# Designing a minibinder for a phage gp6-like head-tail connector protein

Target sequence: MDKEHIVNQVKLLIPNNNENPDYDKIIDFTVDKIMNDIANYCNIPIDELPNELSTVVVNMTVQAIKVNGFLDGESATNIQSLNEGDTSVTFKPMSDIYLALQGLNPITDNYTNILNNFRRLPE

Starting binder sequence: SLEELLAKVRRSLRIAKMLIERSRGPGYFNRRLRKAAEEDYRKALAAEKKVLELIERRRREEYGEEGEEEEQ

Folding the sequences together gives this model.
Amino acid sequence: MDKEHIVNQVKLLIPNNNENPDYDKIIDFTVDKIMNDIANYCNIPIDELPNELSTVVVNMTVQAIKVNGFLDGESATNIQSLNEGDTSVTFKPMSDIYLALQGLNPITDNYTNILNNFRRLPE
Amino acid sequence: SLEELLAKVRRSLRIAKMLIERSRGPGYFNRRLRKAAEEDYRKALAAEKKVLELIERRRREEYGEEGEEEEQ
Repeated sequence: MDKEHIVNQVKLLIPNNNENPDYDKIIDFTVDKIMNDIANYCNIPIDELPNELSTVVVNMTVQAIKVNGFLDGESATNIQSLNEGDTSVTFKPMSDIYLALQGLNPITDNYTNILNNFRRLPE
Repeated sequence: SLEELLAKVRRSLRIAKMLIERSRGPGYFNRRLRKAAEEDYRKALAAEKKVLELIERRRREEYGEEGEEEEQ
């Protein structure tokens, strides 16, 4: 499965209208989470995921981003800038988003019907 | 304010440290997440140091270093 193609397809469906500087990183990490969870569910090494699942990965990634608001400004109030004289401090953590991705359970019942067709038996 | 920024930086340090600990297991996503959390931790630590320096600089400018020495 070609991750770059998946990322490009997700970007077509969720454009960067708010010019979020973490847009690429958020999409890239969300795709990684989705591919990882599908690979584990199907018992398939992530680099062996069939291309037939590419649309499923795109759709699950878009849904996860929209439902959890990963690209919404309100859920990522992580930019702080202070100017004091000729000195400025900018701090922009991604840790809240990484925590949400770690706890995400993206495979719901409507996806298991499709994914079960690809599951491999354990050794 | 600088104090509010410091609190946000310190919260991010705690979260990044927790993510590093919770991502120690094997697997592609754990490795990716741990690397990203380690980077966030380093950035947050640098930000904390800078904010603390600015708070100290502001304190010195408002009250002067001489005020502290005169109290001694």

All structures and binding outcomes here come from computation, and none is measured.

## The central face of binder helix 2

The first variant is L2Y+L33D, and its predicted effect is strongly negative. In the starting binder, L2 on helix 1 touches target L82, while L33 on helix 2 rests against target Y98 and Q102. The variant has no reliable placement on the target. Burying a charged aspartate beside an aromatic ring is a plausible cost, though L2Y may contribute. The starting binder remains the working design.

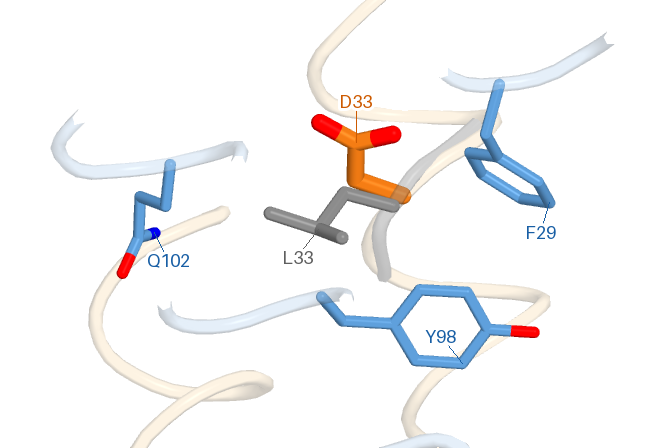
L33D, overlaid on the earlier pose near target F29, Y98 and Q102, with the old side chain gray, the new one orange and target residues blue. Here and below, any dashes link polar atoms that lie close in one sampled model; only those that persist from model to model count as bonds in the text.

R32F+D40R is computed to be highly unfavorable and leaves the pose uncertain. Binder R32 forms salt bridges with target D28 and D32, which phenylalanine cannot replace. Binder D40 hydrogen-bonds to target S95 and the backbone of M94 and S95, a close approach that may not suit a long, positive arginine.

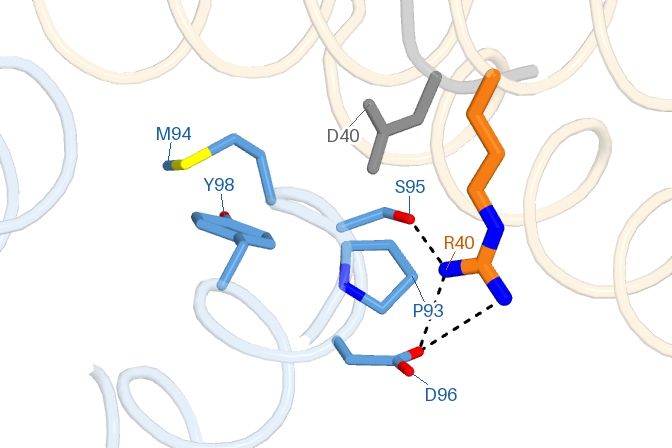
D40R beside target M94, S95 and D96.

With S12Y+I15V+D40W, predicted affinity falls. On helix 1, S12 meets target F91 and P93, and I15 meets target S95 and L99. The swaps shorten I15 and put large rings at positions 12 and 40. Crowding is possible, but no dependable pose emerges to show it.

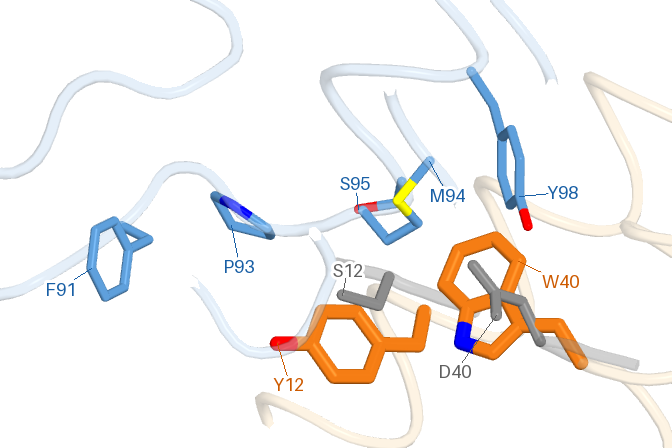
D40W and S12Y near target F91, P93, M94 and S95.

## The flanks of the interface

K8Y+R22H+V51A has a negative predicted effect. Binder K8 touches only target Q80, whereas Y8 also reaches F91 and P93 and hydrogen-bonds to the backbone of N78. However, H22 only grazes target Q102, which R22 lies against, and A51 gives up the contact that V51 makes with target V89. Binder L5 also loses target L82. These losses seem to outweigh the tyrosine's gains, so new contacts at one position do not guarantee a better design.

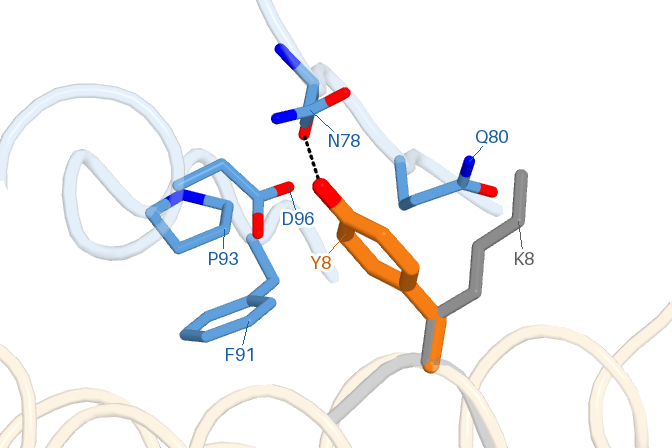
K8Y among target N78, Q80, F91 and P93.

## The surface around target F29 and Y98

Predicted affinity falls sharply for R22Y+A36K, which yields no trustworthy pose. Binder A36, on helix 2, sets its methyl group against target F29 and Y98. Lysine brings both length and charge to this aromatic surface, while tyrosine at position 22 alters the contact with target Q102.

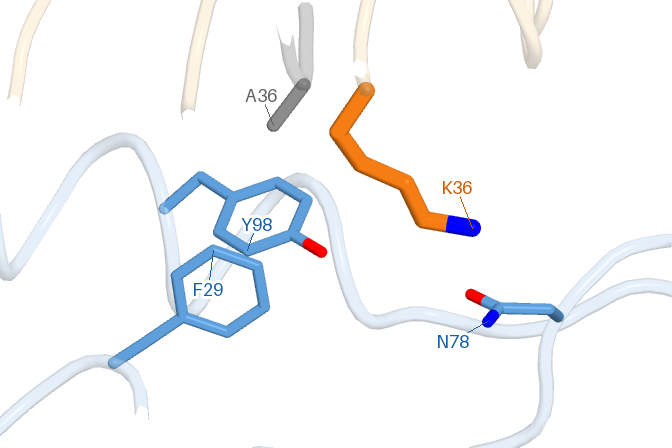
A36K next to target F29 and Y98.

R11K+L33I+A36L looks chemically mild, yet is computed to be very unfavorable. Binder R11 forms a salt bridge with target D96, which lysine could in principle retain. Isoleucine at 33 branches closer to the backbone than leucine, and leucine at 36 needs more room than alanine. The complex is poorly defined, but shape may matter here as much as hydrophobicity.

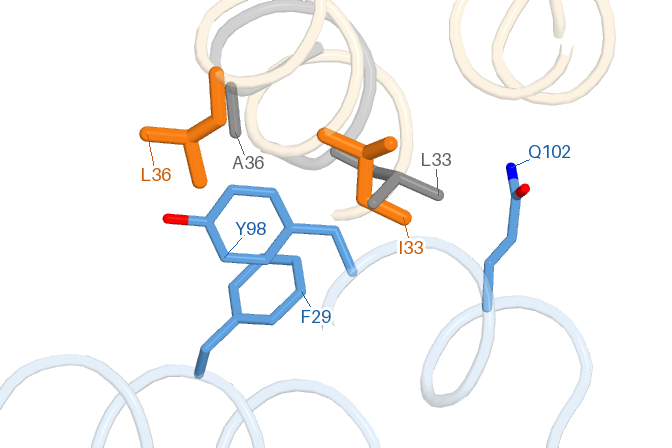
L33I and A36L facing target F29, Y98 and Q102.

For L2I+L19S+A36F, the predicted effect is again strongly negative, with no credible pose. Binder L19, on helix 1, spans target S95, Y98, L99 and Q102, a surface that serine is too small to cover. Phenylalanine at 36 may crowd the same region. The part played by L2I, beside target L82, is unknown.

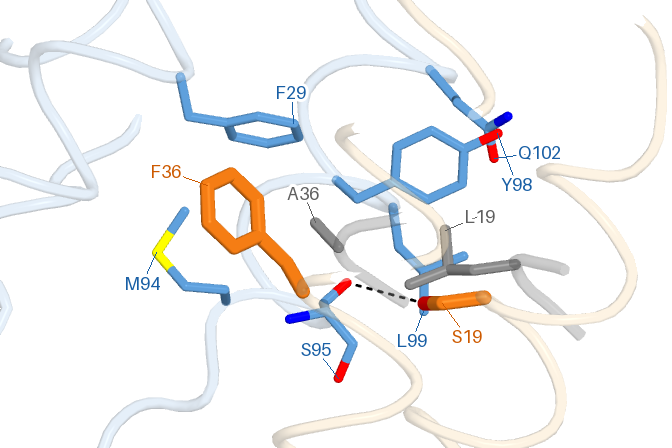
L19S and A36F around target S95, Y98, L99 and Q102.

L33Y+K50R brings a large fall in predicted affinity, and the binder's placement becomes uncertain. Binder K50 touches target V89 near the end of the interface, and arginine preserves its charge. The greater chemical change is at 33, where a rigid ring may fit poorly against target Y98 and Q102.

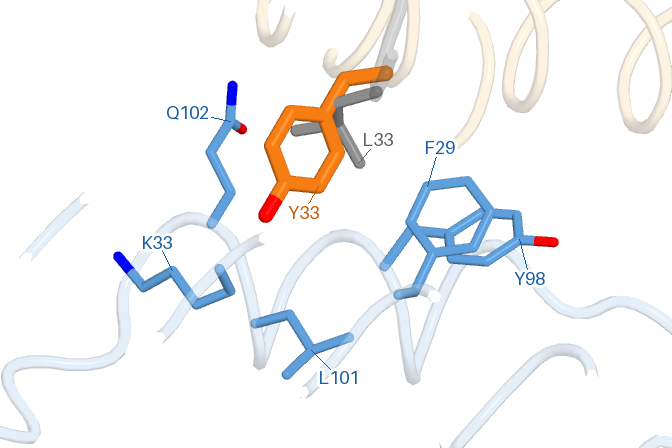
L33Y near target F29, Y98 and Q102.

I15T+L33F+A36G is also computed to be highly unfavorable, without a settled pose. Threonine makes the binder's contact with target S95 and L99 more polar, and phenylalanine again puts a ring at 33. Glycine removes the methyl group that meets target F29 and Y98, and it tends to destabilize helices. Any of these could be responsible.

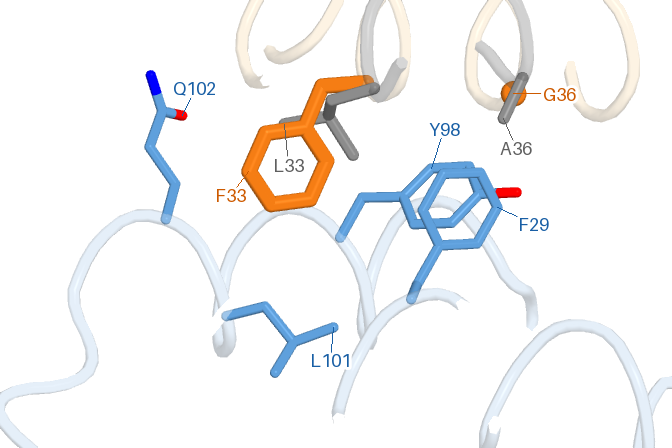
L33F and A36G beside target F29, Y98 and Q102.

## The acidic patch and the outer contacts

The predicted effect of I15Y+R32E+A47F is strongly negative, and no reliable complex forms in the model. Glutamate at binder position 32 would face target D28 and D32, turning attraction into repulsion, even though target K3 is nearby. The other swaps add bulk where I15 meets target S95 and L99 and where A47 meets target F91.

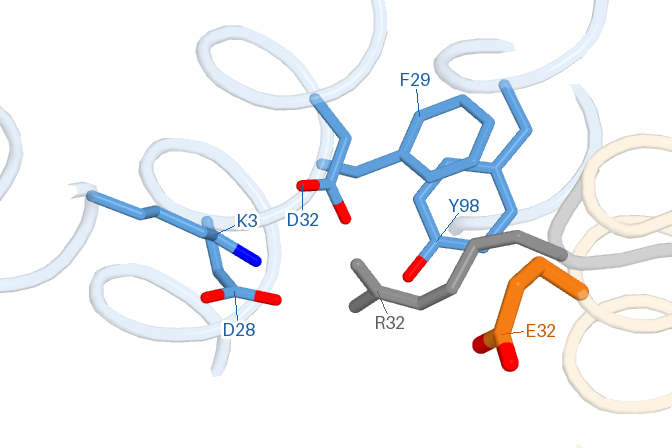
R32E near target K3, D28, F29 and D32.

L2S+V9A+Y28D leaves predicted affinity essentially unchanged. Binder S2 only brushes target L82, while A9 still touches target F91, as V9 does. Binder Y28 lies against target D32 and hydrogen-bonds to it, but the replacement aspartate makes no lasting contact. Elsewhere, binder R58 gains a salt bridge with target E84. Either the lost contacts matter little or this gain offsets them. The starting binder is still the working design.

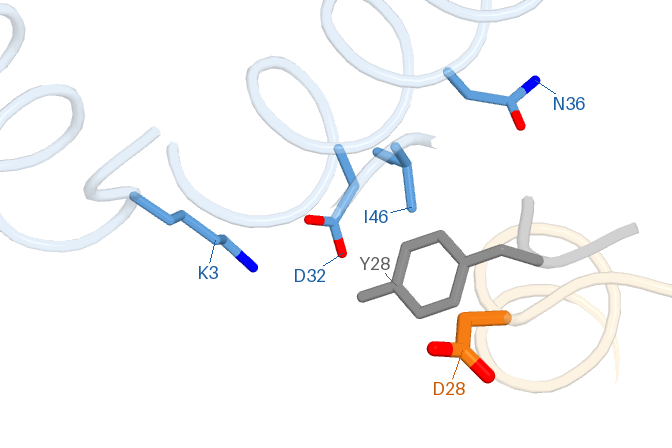
Y28D near target D32, N36 and I46.

With V9A+Y28R+D40L, predicted affinity rises. Binder R28 forms salt bridges with target D32 and D47 and lies along I46, so a long, positive side chain appears to suit this acidic edge. Binder L40 trades the aspartate's hydrogen bonds for packing against target S95. Those bonds are evidently dispensable, and leucine may fit where the larger arginine and tryptophan do not.

The binder also shifts on the target. Its A9 no longer holds target F91, L2 and L5 leave target L82, and L5 leaves target Q80. The gain belongs to the three swaps together, and all are carried into the new working design.

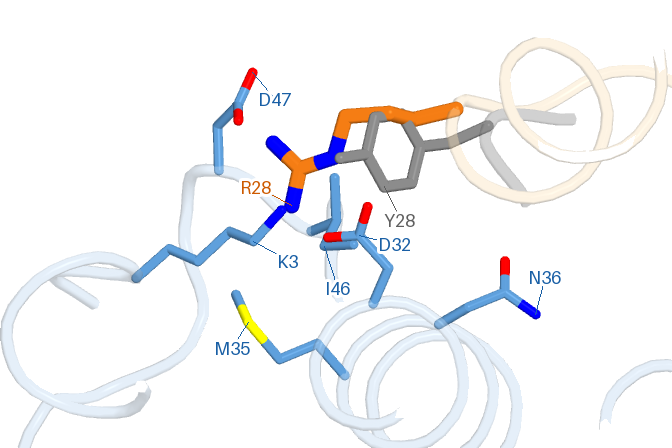
Y28R with target D32, I46 and D47.

## Between target D32 and Q102

Applied to this working design, R22T+R32I is computed to be very unfavorable and leaves the pose unresolved. Threonine at binder position 22 may be too short to reach target Q102. Isoleucine at 32 cannot form salt bridges with target D28 and D32. Like the phenylalanine and glutamate variants, this one suggests that the position needs a positive charge.

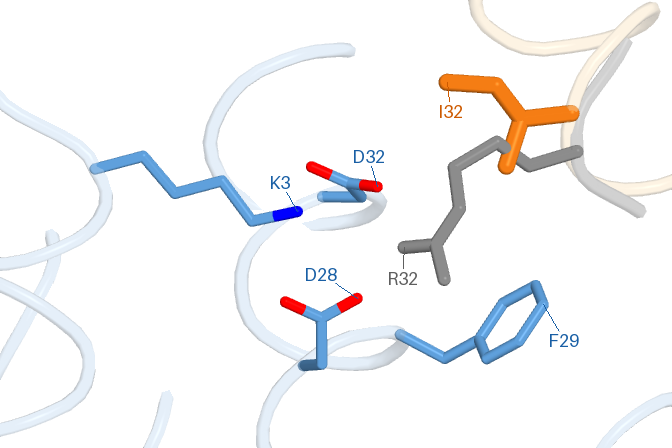
R32I, overlaid on the earlier pose near target D28, F29 and D32.

R32K+L33M has a positive predicted effect. Binder K32 keeps the salt bridges with target D28 and D32 and the contact with target F29, and now also packs against D32. Like arginine, it sits near the similarly charged target K3. Binder M33 retains target Y98 and Q102 and adds target F29. Flexible, unbranched methionine may follow this surface better than isoleucine or an aromatic ring, without aspartate's charge.

Nearby, binder L19 gains a backbone hydrogen bond with target Q102, and binder F29 meets the target's own F29. Binder I15 loses target L99, and binder R28 loses its salt bridge with target D32. Neither swap is tested alone, and both join the working design.

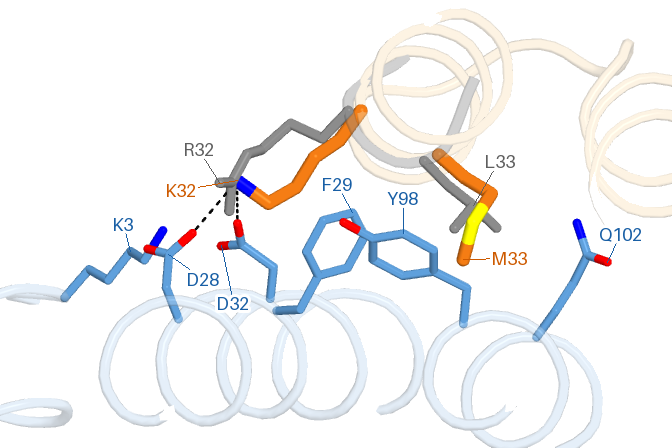
R32K and L33M against target D28, F29, D32, Y98 and Q102.

Predicted affinity falls steeply with L19R+R22A+F29Y, for which no dependable pose is found. Arginine puts a charge where binder L19 meets target Y98, L99 and Q102, and alanine removes the side chain with which R22 reaches Q102. Tyrosine adds a hydroxyl to binder F29, which lies against target F29, D32, K33 and N36.

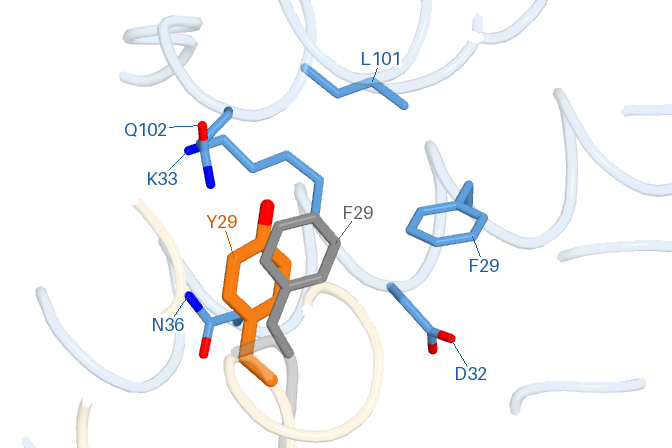
F29Y, overlaid on the earlier pose near target F29, D32, K33 and N36.

F29Y+A36F is computed to be strongly unfavorable. Binder Y29 keeps target F29, D32 and K33 but loses N36. Binder F36 keeps target Y98 and trades target F29 for M94 and S95. As the binder shifts, L5 regains target L82, and I15 and M18 touch target L99. However, binder R28 loses target I46 and D47, and L19 loses its backbone hydrogen bond. The larger side chain at 36 may push the helix out of place, although the added hydroxyl could contribute. The working design stays as it is.

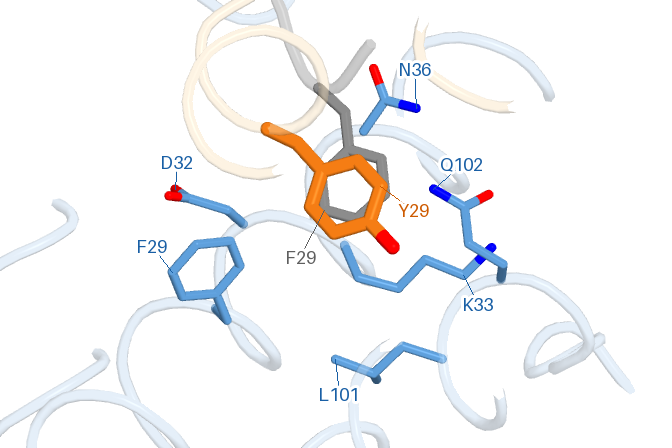
F29Y beside target F29, D32, K33 and N36.

## What this target wants from a binder

The best design carries V9A+Y28R+R32K+L33M+D40L. It has a confidently modelled interface and is predicted to bind far better than the starting binder.

Final binder sequence: SLEELLAKARRSLRIAKMLIERSRGPGRFNRKMRKAAEELYRKALAAEKKVLELIERRRREEYGEEGEEEEQ

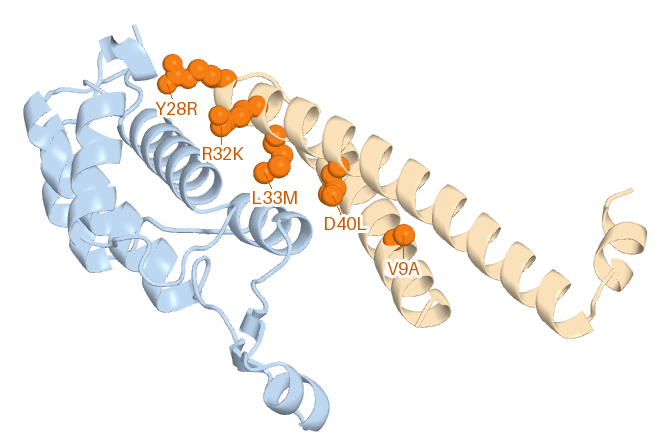
The final complex, with the target pale blue, the binder pale orange and the side chains that differ from the start as orange spheres.

The predictions favor a nonpolar core around target F29, Y98 and L99. The binder supplies it with leucine at 19, phenylalanine at 29, flexible methionine at 33 and small alanine at 36, while I15 and L40 cover target S95. Long, positive side chains are favored around this core: R11 toward target D96, R28 toward D47, K32 toward D28 and D32, and R22 along Q102. The starting contacts with target Q80 through F91 appear dispensable.

Because swaps are always combined, the cautions are inferences. The predictions argue against losing the positive charge at binder position 32, placing aspartate, isoleucine or a ring at 33, and putting polar residues at 19 or very large ones at 40. They also favor leaving I15, R22 and F29 in place, and keeping alanine at 36, where variants with larger residues and with glycine are all computed to be much less favorable.